# Redesign of an antibody Fv against a Bacillota phage protein

The target was a phage protein from Bacillota.

Target sequence: MEVEKVLIIDELAQDFMHTPKVEQRGRDYILMFDFESESGSYEWTGITFKDVAKYRHTPDNMVNEDMLKAYNAVGIVKMSNWLKEESPIKNDKTYYNHYLIYFDGFGAYEFLGTNFIKGLNL

Starting Fv, numbered sequentially along each chain: VH: EVQLVESGGGLVQPGGSLRLSCAASGFTFNDYIIHWVRQAPGKGLEWVASIKINNGIASYADSVKGRFTISADTSKNTAYLQMNSLRAEDTAVYYCARFPRPYLGLDKKDYWGQGTLVTVSS VL: DIQMTQSPSSLSASVGDRVTITCRASQSISKDVAWYQQKPGKAPKLLIYSAKKLQSGVPSRFSGSRSGTDFTLTISSLQPEDFATYYCQQSDALPVTFGQGTKVEIK

Modelled complex:
Amino acid sequence: MEVEKVLIIDELAQDFMHTPKVEQRGRDYILMFDFESESGSYEWTGITFKDVAKYRHTPDNMVNEDMLKAYNAVGIVKMSNWLKEESPIKNDKTYYNHYLIYFDGFGAYEFLGTNFIKGLNL
Amino acid sequence: EVQLVESGGGLVQPGGSLRLSCAASGFTFNDYIIHWVRQAPGKGLEWVASIKINNGIASYADSVKGRFTISADTSKNTAYLQMNSLRAEDTAVYYCARFPRPYLGLDKKDYWGQGTLVTVSS
Amino acid sequence: DIQMTQSPSSLSASVGDRVTITCRASQSISKDVAWYQQKPGKAPKLLIYSAKKLQSGVPSRFSGSRSGTDFTLTISSLQPEDFATYYCQQSDALPVTFGQGTKVEIK
């Protein structure tokens, strides 16, 4: 399984105080996590994955070596068997990707979605 | 009190084998990654290998792949570095280390053993 | 593999001097960069983690900064106990890599 980092996320190279949270909103999934800011206070940020067909979480003690390749980043799994097996519905303008993000100590979070947006939208 | 104690260093001929041990105490062994870092005489630090204790995933520097194997025995709170096909350039002080795990109140301090000398000489 | 090119390899300085040591990453990486101090015959000691964060118990004269792929350790006013060798380390990607070290000597 080949993993390509598509966005480096500095907040992932930080301390975490809380378990990451996943919330479904319509067709989208919001992955929320805290991080220790430069001032030492803990702040929240997140990533919204768009038009998610499937989501899964692998606990940290169950991750494999390839999942660790997404360390400090949003990764795309190349030639994804999961994406092939699920065969999510496409239209002429969008393609699905198998997104992977790894949290040291909390495991891997994976989404079959069409895009992602970094940051919290309040 | 957190301690890491290396043992098993010594003199060995080229092509020989040696097993280093890193006995850990004072922390929850399974929560951490144990690293081996070596330093040749008069040289800088070189990362050698690491093991994620909670699932046994190991990683290696290219200079040691295929020759060295890192492992852990959680019942003994001990990590091991099996070194085979040793070469003169493997001569170094070998440190085991625990780097900070930044979540859930885990200690943010690094811990290193005292080092164990491995000499590979005819 | 990510290479950390550390400069200078050595320097001479006097007590009270400002000392700056730089590491350049060979590619774009996260803030997962640390600085270590090592004295002869001893294990390394962590000074700075996450590029800028001061480790507990480390004097405030030590600071870290980042500009793009350049990471910098600064000692604002060198003290007698600061004569040592300093290493940067990235742990953004495997394999973990260190800079080659900077020896800070008495002038």

All structures and binding effects reported here came from computation, not experiment.

## 1. VL Lys52Thr

Lys52 in CDR-L2, which only grazed target Glu38, became threonine. The change was predicted to be helpful, and this design became the incumbent. Thr52 hydrogen-bonded to Glu38, its short side chain perhaps presenting a better-placed donor than the flexible lysine.

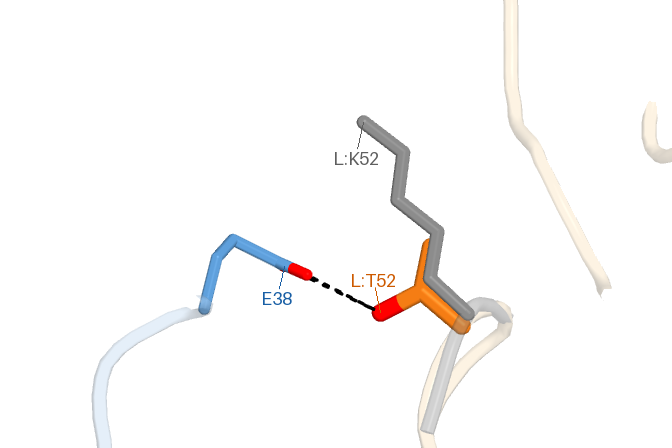
VL Lys52Thr beside target Glu38, with the old side chain gray, the new one orange and the target blue. Each close-up shows one of several predicted models, with close polar atoms joined by dashes; the text counts only contacts that most of the models share.

## 2. VL Ile29Val

Ile29 in CDR-L1, in marginal contact with target Ile8 and Asp10, was shortened to valine. The modelled interaction became much weaker, and the change was dropped. No reliable binding arrangement emerged. Such faint contacts did not explain the loss, although isoleucine may have supported the loop from within.

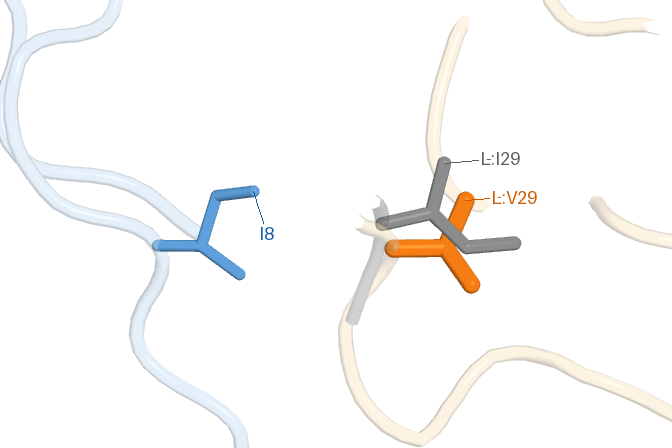
VL Ile29Val near target Ile8, overlaid on the earlier pose.

## 3. VH Ile57Trp/VL Ser30Lys

VH Ile57 in CDR-H2 rested against target Asn64, Glu65 and Leu68, while VL Ser30 in CDR-L1 hydrogen-bonded to target Asn72. Replacing both was expected to reduce affinity sharply, so the incumbent stood. The variant could not be placed with confidence. Either larger side chain might have crowded its site.

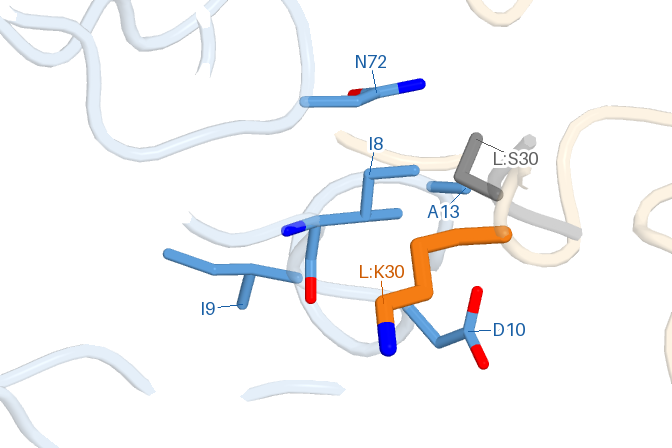
VL Ser30Lys near target Ile8, Asp10 and Asn72, overlaid on the earlier pose.

## 4. VH Asn54Tyr/Asn55Gln/Pro102Met

In CDR-H2, Asn54 hydrogen-bonded to target Asp60 and Asn55 to the backbone of target Val63, both also touching target Asn61. Pro102 in CDR-H3 lay against target Asp15. The combination was predicted to be very harmful and was discarded. Its pose was uncertain; the asparagines' short-range hydrogen bonds may have been disrupted, but no change was tested alone.

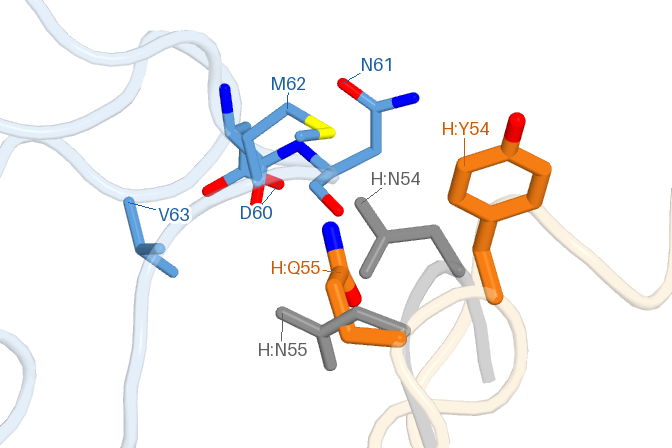
VH Asn54Tyr/Asn55Gln near target Asp60, Asn61 and Val63, overlaid on the earlier pose.

## 5. VH Pro102Lys

Pro102, which met target Asp15 through surface contact and a backbone hydrogen bond, became lysine. The modelled interaction grew stronger, giving a new incumbent. Lys102 lay along target Gln14 and Asp15 and bonded backbone to backbone with target Phe16. Greater reach, a freer backbone and positive charge beside an acidic loop could all have contributed.

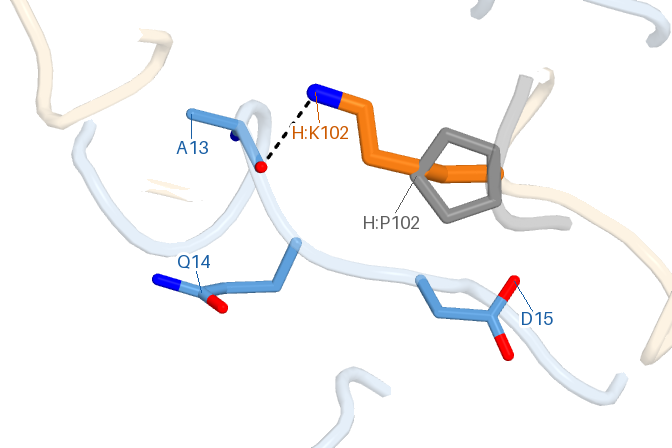
VH Pro102Lys beside target Ala13, Gln14 and Asp15.

## 6. VH Lys102Pro/Tyr103Ile

Lys102, beside target Gln14 to Phe16, reverted to proline, and Tyr103, which touched target Phe16, Gly105 and Phe106, became isoleucine. A large reduction in affinity was expected, and neither change was kept. The backbone bond to Phe16 disappeared, Ile103 met target Asp104 instead, and VH Arg101 lost its close packing there. Removing the lysine probably explained part of the loss.

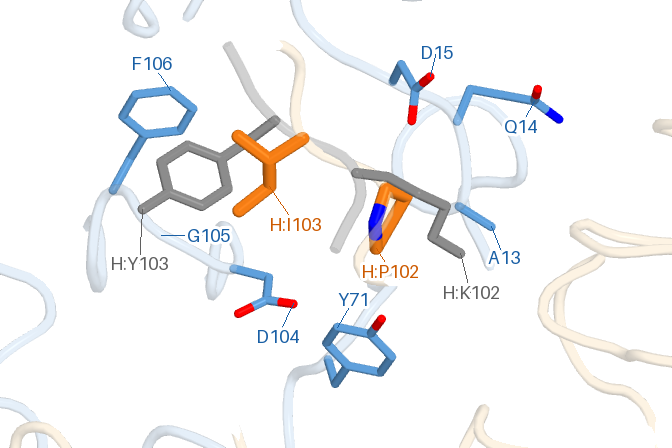
VH Lys102Pro/Tyr103Ile among target Gln14, Asp15, Asp104 and Phe106.

## 7. VH Asn55Tyr/Ile57Leu/VL Lys53Glu

VH Asn55 bonded to the target backbone at Asp60 and Val63, and VH Ile57 covered target Val63 to Glu65 and Leu68. VL Lys53 in CDR-L2 formed a salt bridge with target Glu36 and hydrogen bonds nearby. Together the changes were predicted to be severely harmful, leaving the incumbent in place.

Tyr55 lacked the backbone bonds, Leu57 retained only Asn64 and Leu68, and Glu53 disengaged, plausibly repelled by Glu36. VH Asn54 and VL Lys31 also lost contacts, so the damage could not be localized.

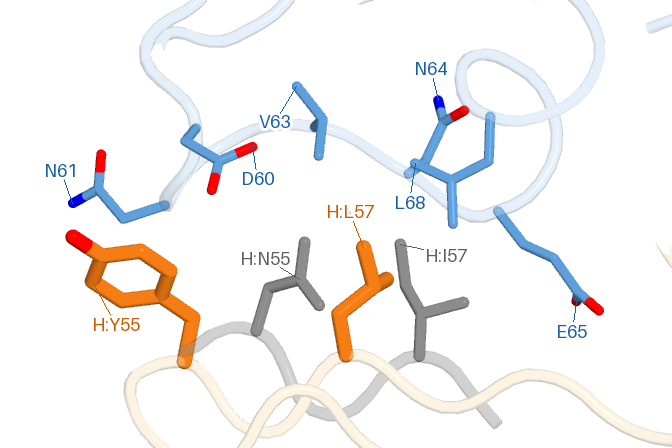
VH Asn55Tyr/Ile57Leu along target Asp60, Asn61, Asn64 and Leu68.

## 8. VH Lys52Leu/Ala58Pro/Lys102Pro

In CDR-H2, Lys52 formed a salt bridge with target Asp60, whereas Ala58 had no stable partner. Lys102 bordered target Gln14 to Phe16. With all three replaced, the modelled interaction was far weaker and the design was rejected. No dependable pose was found. Losing positive charge against an acidic surface, or constraining the loops with proline, could have been responsible.

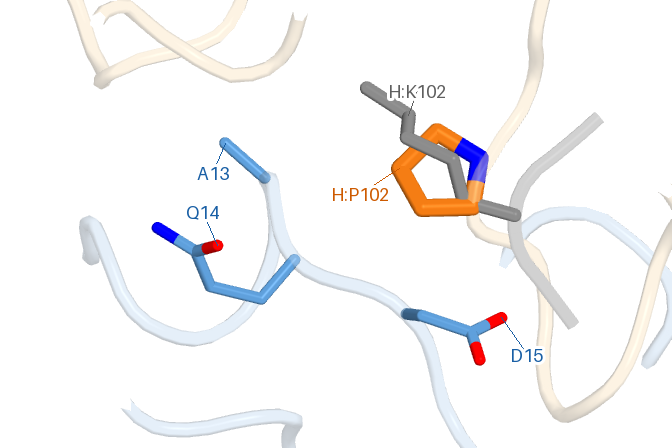
VH Lys102Pro near target Ala13, Gln14 and Asp15, overlaid on the earlier pose.

## 9. VH Lys108Gly/VL Asp92Arg

VH Lys108 in CDR-H3 paired with target Asp15 and Glu36. VL Asp92 in CDR-L3 paired with target Lys5 and hydrogen-bonded to target Asn72. The changes were expected to reduce affinity greatly and were not retained.

Gly108 made no lasting contact, Arg92 turned to target Asp10, and the Fv shifted, breaking hydrogen bonds elsewhere. The new salt bridge apparently could not compensate for the charge pairs lost.

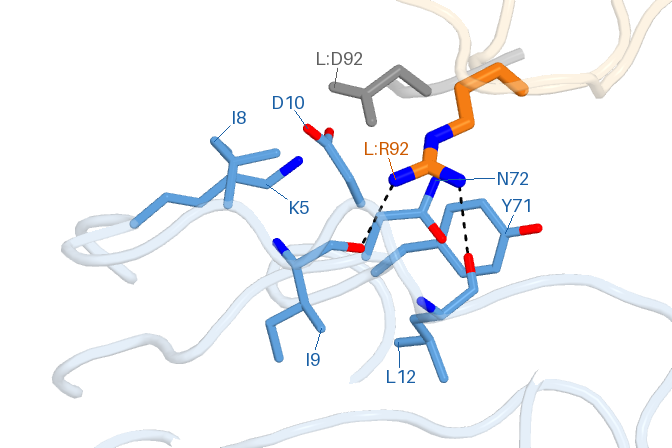
VL Asp92Arg among target Lys5, Asp10, Leu12 and Asn72.

## 10. VH Lys108Arg/VL Asp32Glu

Both changes preserved charge. VH Lys108 bridged target Asp15 and Glu36, while VL Asp32 in CDR-L1 touched target Ala13 and hydrogen-bonded to target Tyr71 and Asn72. The pair was predicted to be helpful and was carried forward.

Arg108 kept the Asp15 bridge, though not that to Glu36. Glu32 kept its hydrogen bonds and now leaned against Tyr71, which VH Lys102 also reached. Despite some lost CDR-H3 contacts, a closer fit around Tyr71 may have mattered, but neither change could be credited separately.

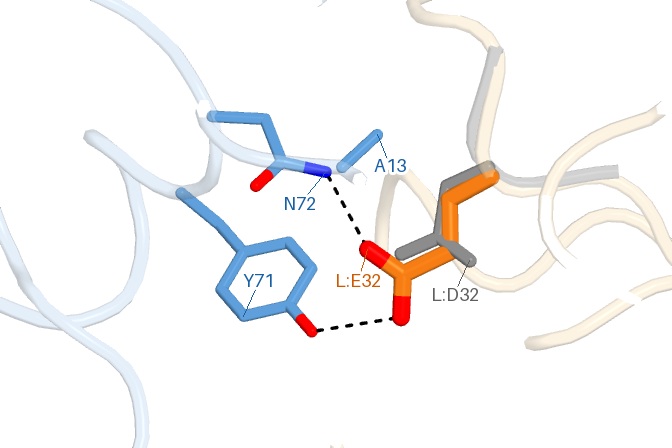
VL Asp32Glu beside target Ala13, Tyr71 and Asn72.

## 11. VH Lys102Pro/Tyr103Lys

Lys102 now hydrogen-bonded to target Tyr71, Asn72 and the backbone of Leu12 and Phe16, while Tyr103 touched target Phe16, Met17 and Phe106. Moving the lysine one position along, behind a proline, weakened the modelled interaction, and the incumbent remained.

Pro102 touched only target Asp15. Lys103 took over the bonds to Leu12 and Asn72 but missed Met17 and Phe106. This suggested that the site accepted a lysine from either position, though this arrangement fitted less well.

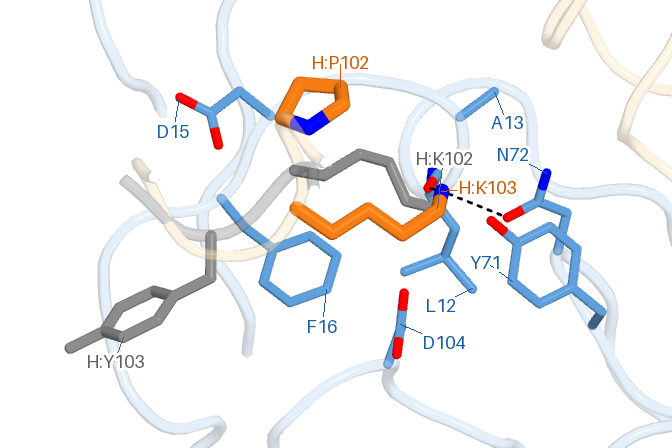
VH Lys102Pro/Tyr103Lys among target Leu12, Phe16, Tyr71 and Asn72.

## 12. VH Arg101Asn/Lys102Tyr/VL Thr52Tyr

VH Arg101 formed a salt bridge with target Asp104, VH Lys102 occupied the site beside target Tyr71 and Asn72, and VL Thr52 by now only brushed target Glu38. The changes were predicted to be highly harmful, and all were abandoned. Asn101 and Tyr102 scarcely reached target Asp15, and Tyr52 had no persistent contact. Stripping both positive anchors from this stretch of CDR-H3 was a likely cause.

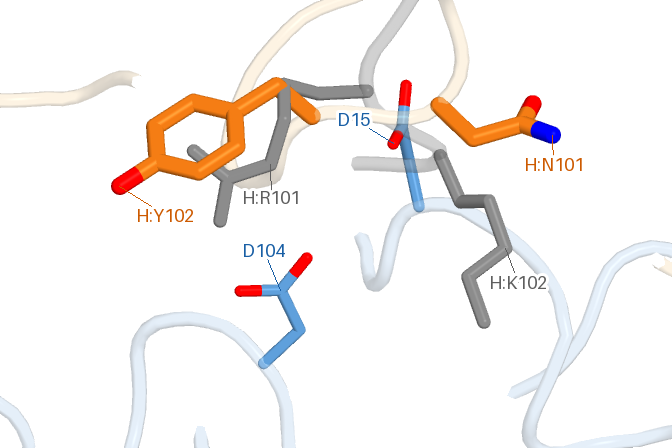
VH Arg101Asn/Lys102Tyr near target Asp15 and Asp104, with the old binder overlaid on the new pose.

## 13. VL Ser28Trp

Ser28 in CDR-L1, which lightly touched target Ile8, became tryptophan. Affinity was expected to fall steeply, so serine stayed. The complex could not be modelled reliably, perhaps because the bulky indole did not fit at this edge of the interface.

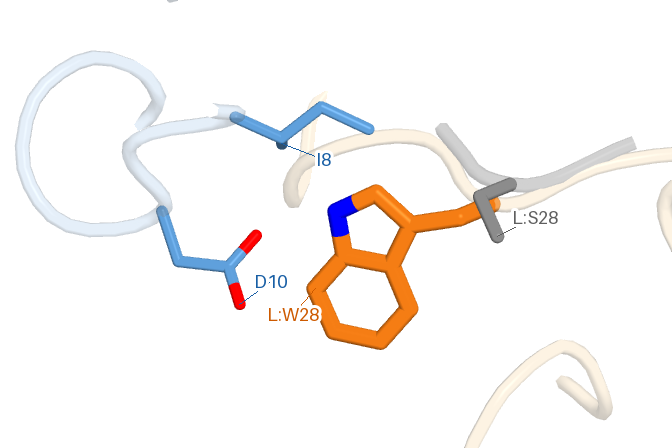
VL Ser28Trp near target Ile8 and Asp10, overlaid on the earlier pose.

## 14. VH Tyr103Gly/Leu104Pro/VL Pro95Ile

VH Tyr103 covered target Phe16, Met17 and Phe106. VH Leu104 touched target Asp15, Met17 and Tyr42 and shared a backbone bond with Phe16, while VL Pro95 in CDR-L3 had no regular target contact. The set was expected to enhance affinity and became the incumbent.

Pro104 took over the tyrosine's hydrophobic patch, and Gly103 bonded through its backbone to Asp15, although VH Lys102 lost its backbone bond to Phe16. Ile95 remained unengaged, but neighboring VL Ala93 and Leu94 gained contacts with target Tyr71 and Leu68, respectively. Both loops may have settled into better shapes; their contributions were not separated.

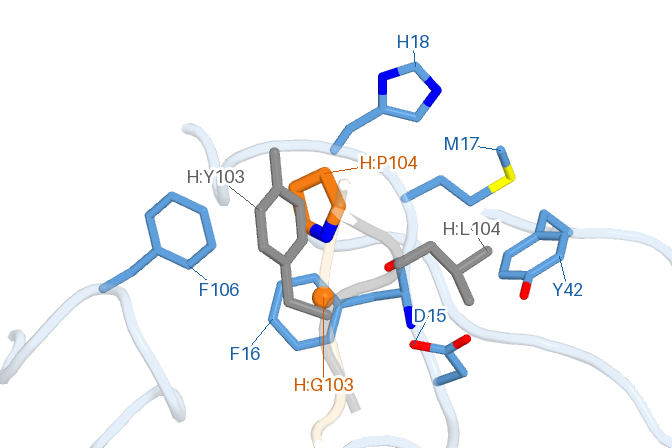
VH Tyr103Gly/Leu104Pro beside target Asp15, Phe16, Met17 and Phe106.

## 15. VH Pro104Ile/VL Ser28Ala

VH Pro104 sat against target Phe16, Met17 and Phe106, and VL Ser28 grazed target Ile8. The changes were predicted to be harmless but brought no clear gain, so the incumbent was kept. Ile104 covered the same patch plus target His18, and Ala28 remained peripheral. Preserving hydrophobicity at the first site and small size at the second appeared sufficient.

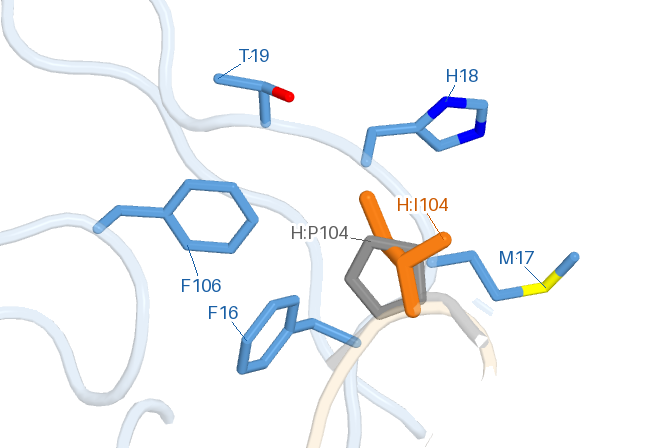
VH Pro104Ile beside target Phe16, Met17, His18 and Phe106.

## The final design and the target's preferences

Design 14 was the best overall, with a confidently modelled interface and much stronger predicted binding than the starting Fv. It carried VH Pro102Lys/Tyr103Gly/Leu104Pro/Lys108Arg and VL Asp32Glu/Lys52Thr/Pro95Ile.

Final Fv sequence: VH: EVQLVESGGGLVQPGGSLRLSCAASGFTFNDYIIHWVRQAPGKGLEWVASIKINNGIASYADSVKGRFTISADTSKNTAYLQMNSLRAEDTAVYYCARFPRKGPGLDRKDYWGQGTLVTVSS VL: DIQMTQSPSSLSASVGDRVTITCRASQSISKEVAWYQQKPGKAPKLLIYSATKLQSGVPSRFSGSRSGTDFTLTISSLQPEDFATYYCQQSDALIVTFGQGTKVEIK

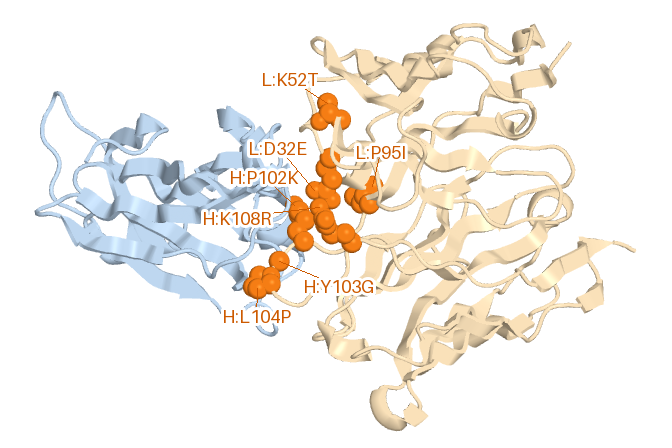
The final complex, with the target pale blue, the binder pale orange and the changed side chains as orange spheres.

The predictions favored positive side chains facing the target's acidic residues: VH Lys52 at Asp60, VH Arg101 at Asp104, VH Arg108 at Asp15 and Glu36, and VL Lys31 and Arg66 around Asp10 and Glu38. Target Lys5 was instead matched by acidic VL Asp92. Among isolated changes, VH Lys102 was favored, ultimately reaching target Tyr71 and Asn72 alongside VL Glu32, as was VL Thr52 near target Glu38.

The preferred models covered target Phe16, Met17 and Phe106 with proline or isoleucine at VH 104, following Gly103; no aromatic side chain was required there. They also kept VH Ile57 against target Leu68, and short hydrogen-bonding residues at VH 54 and 55 and VL 30.

The predictions argued against bulk at VL 28 and against shortening VL Ile29. More tentatively, since these changes came only in combination, they disfavored enlarging the CDR-H2 contact residues, removing the positive anchors, and reversing the charge of VL Lys53 or Asp92.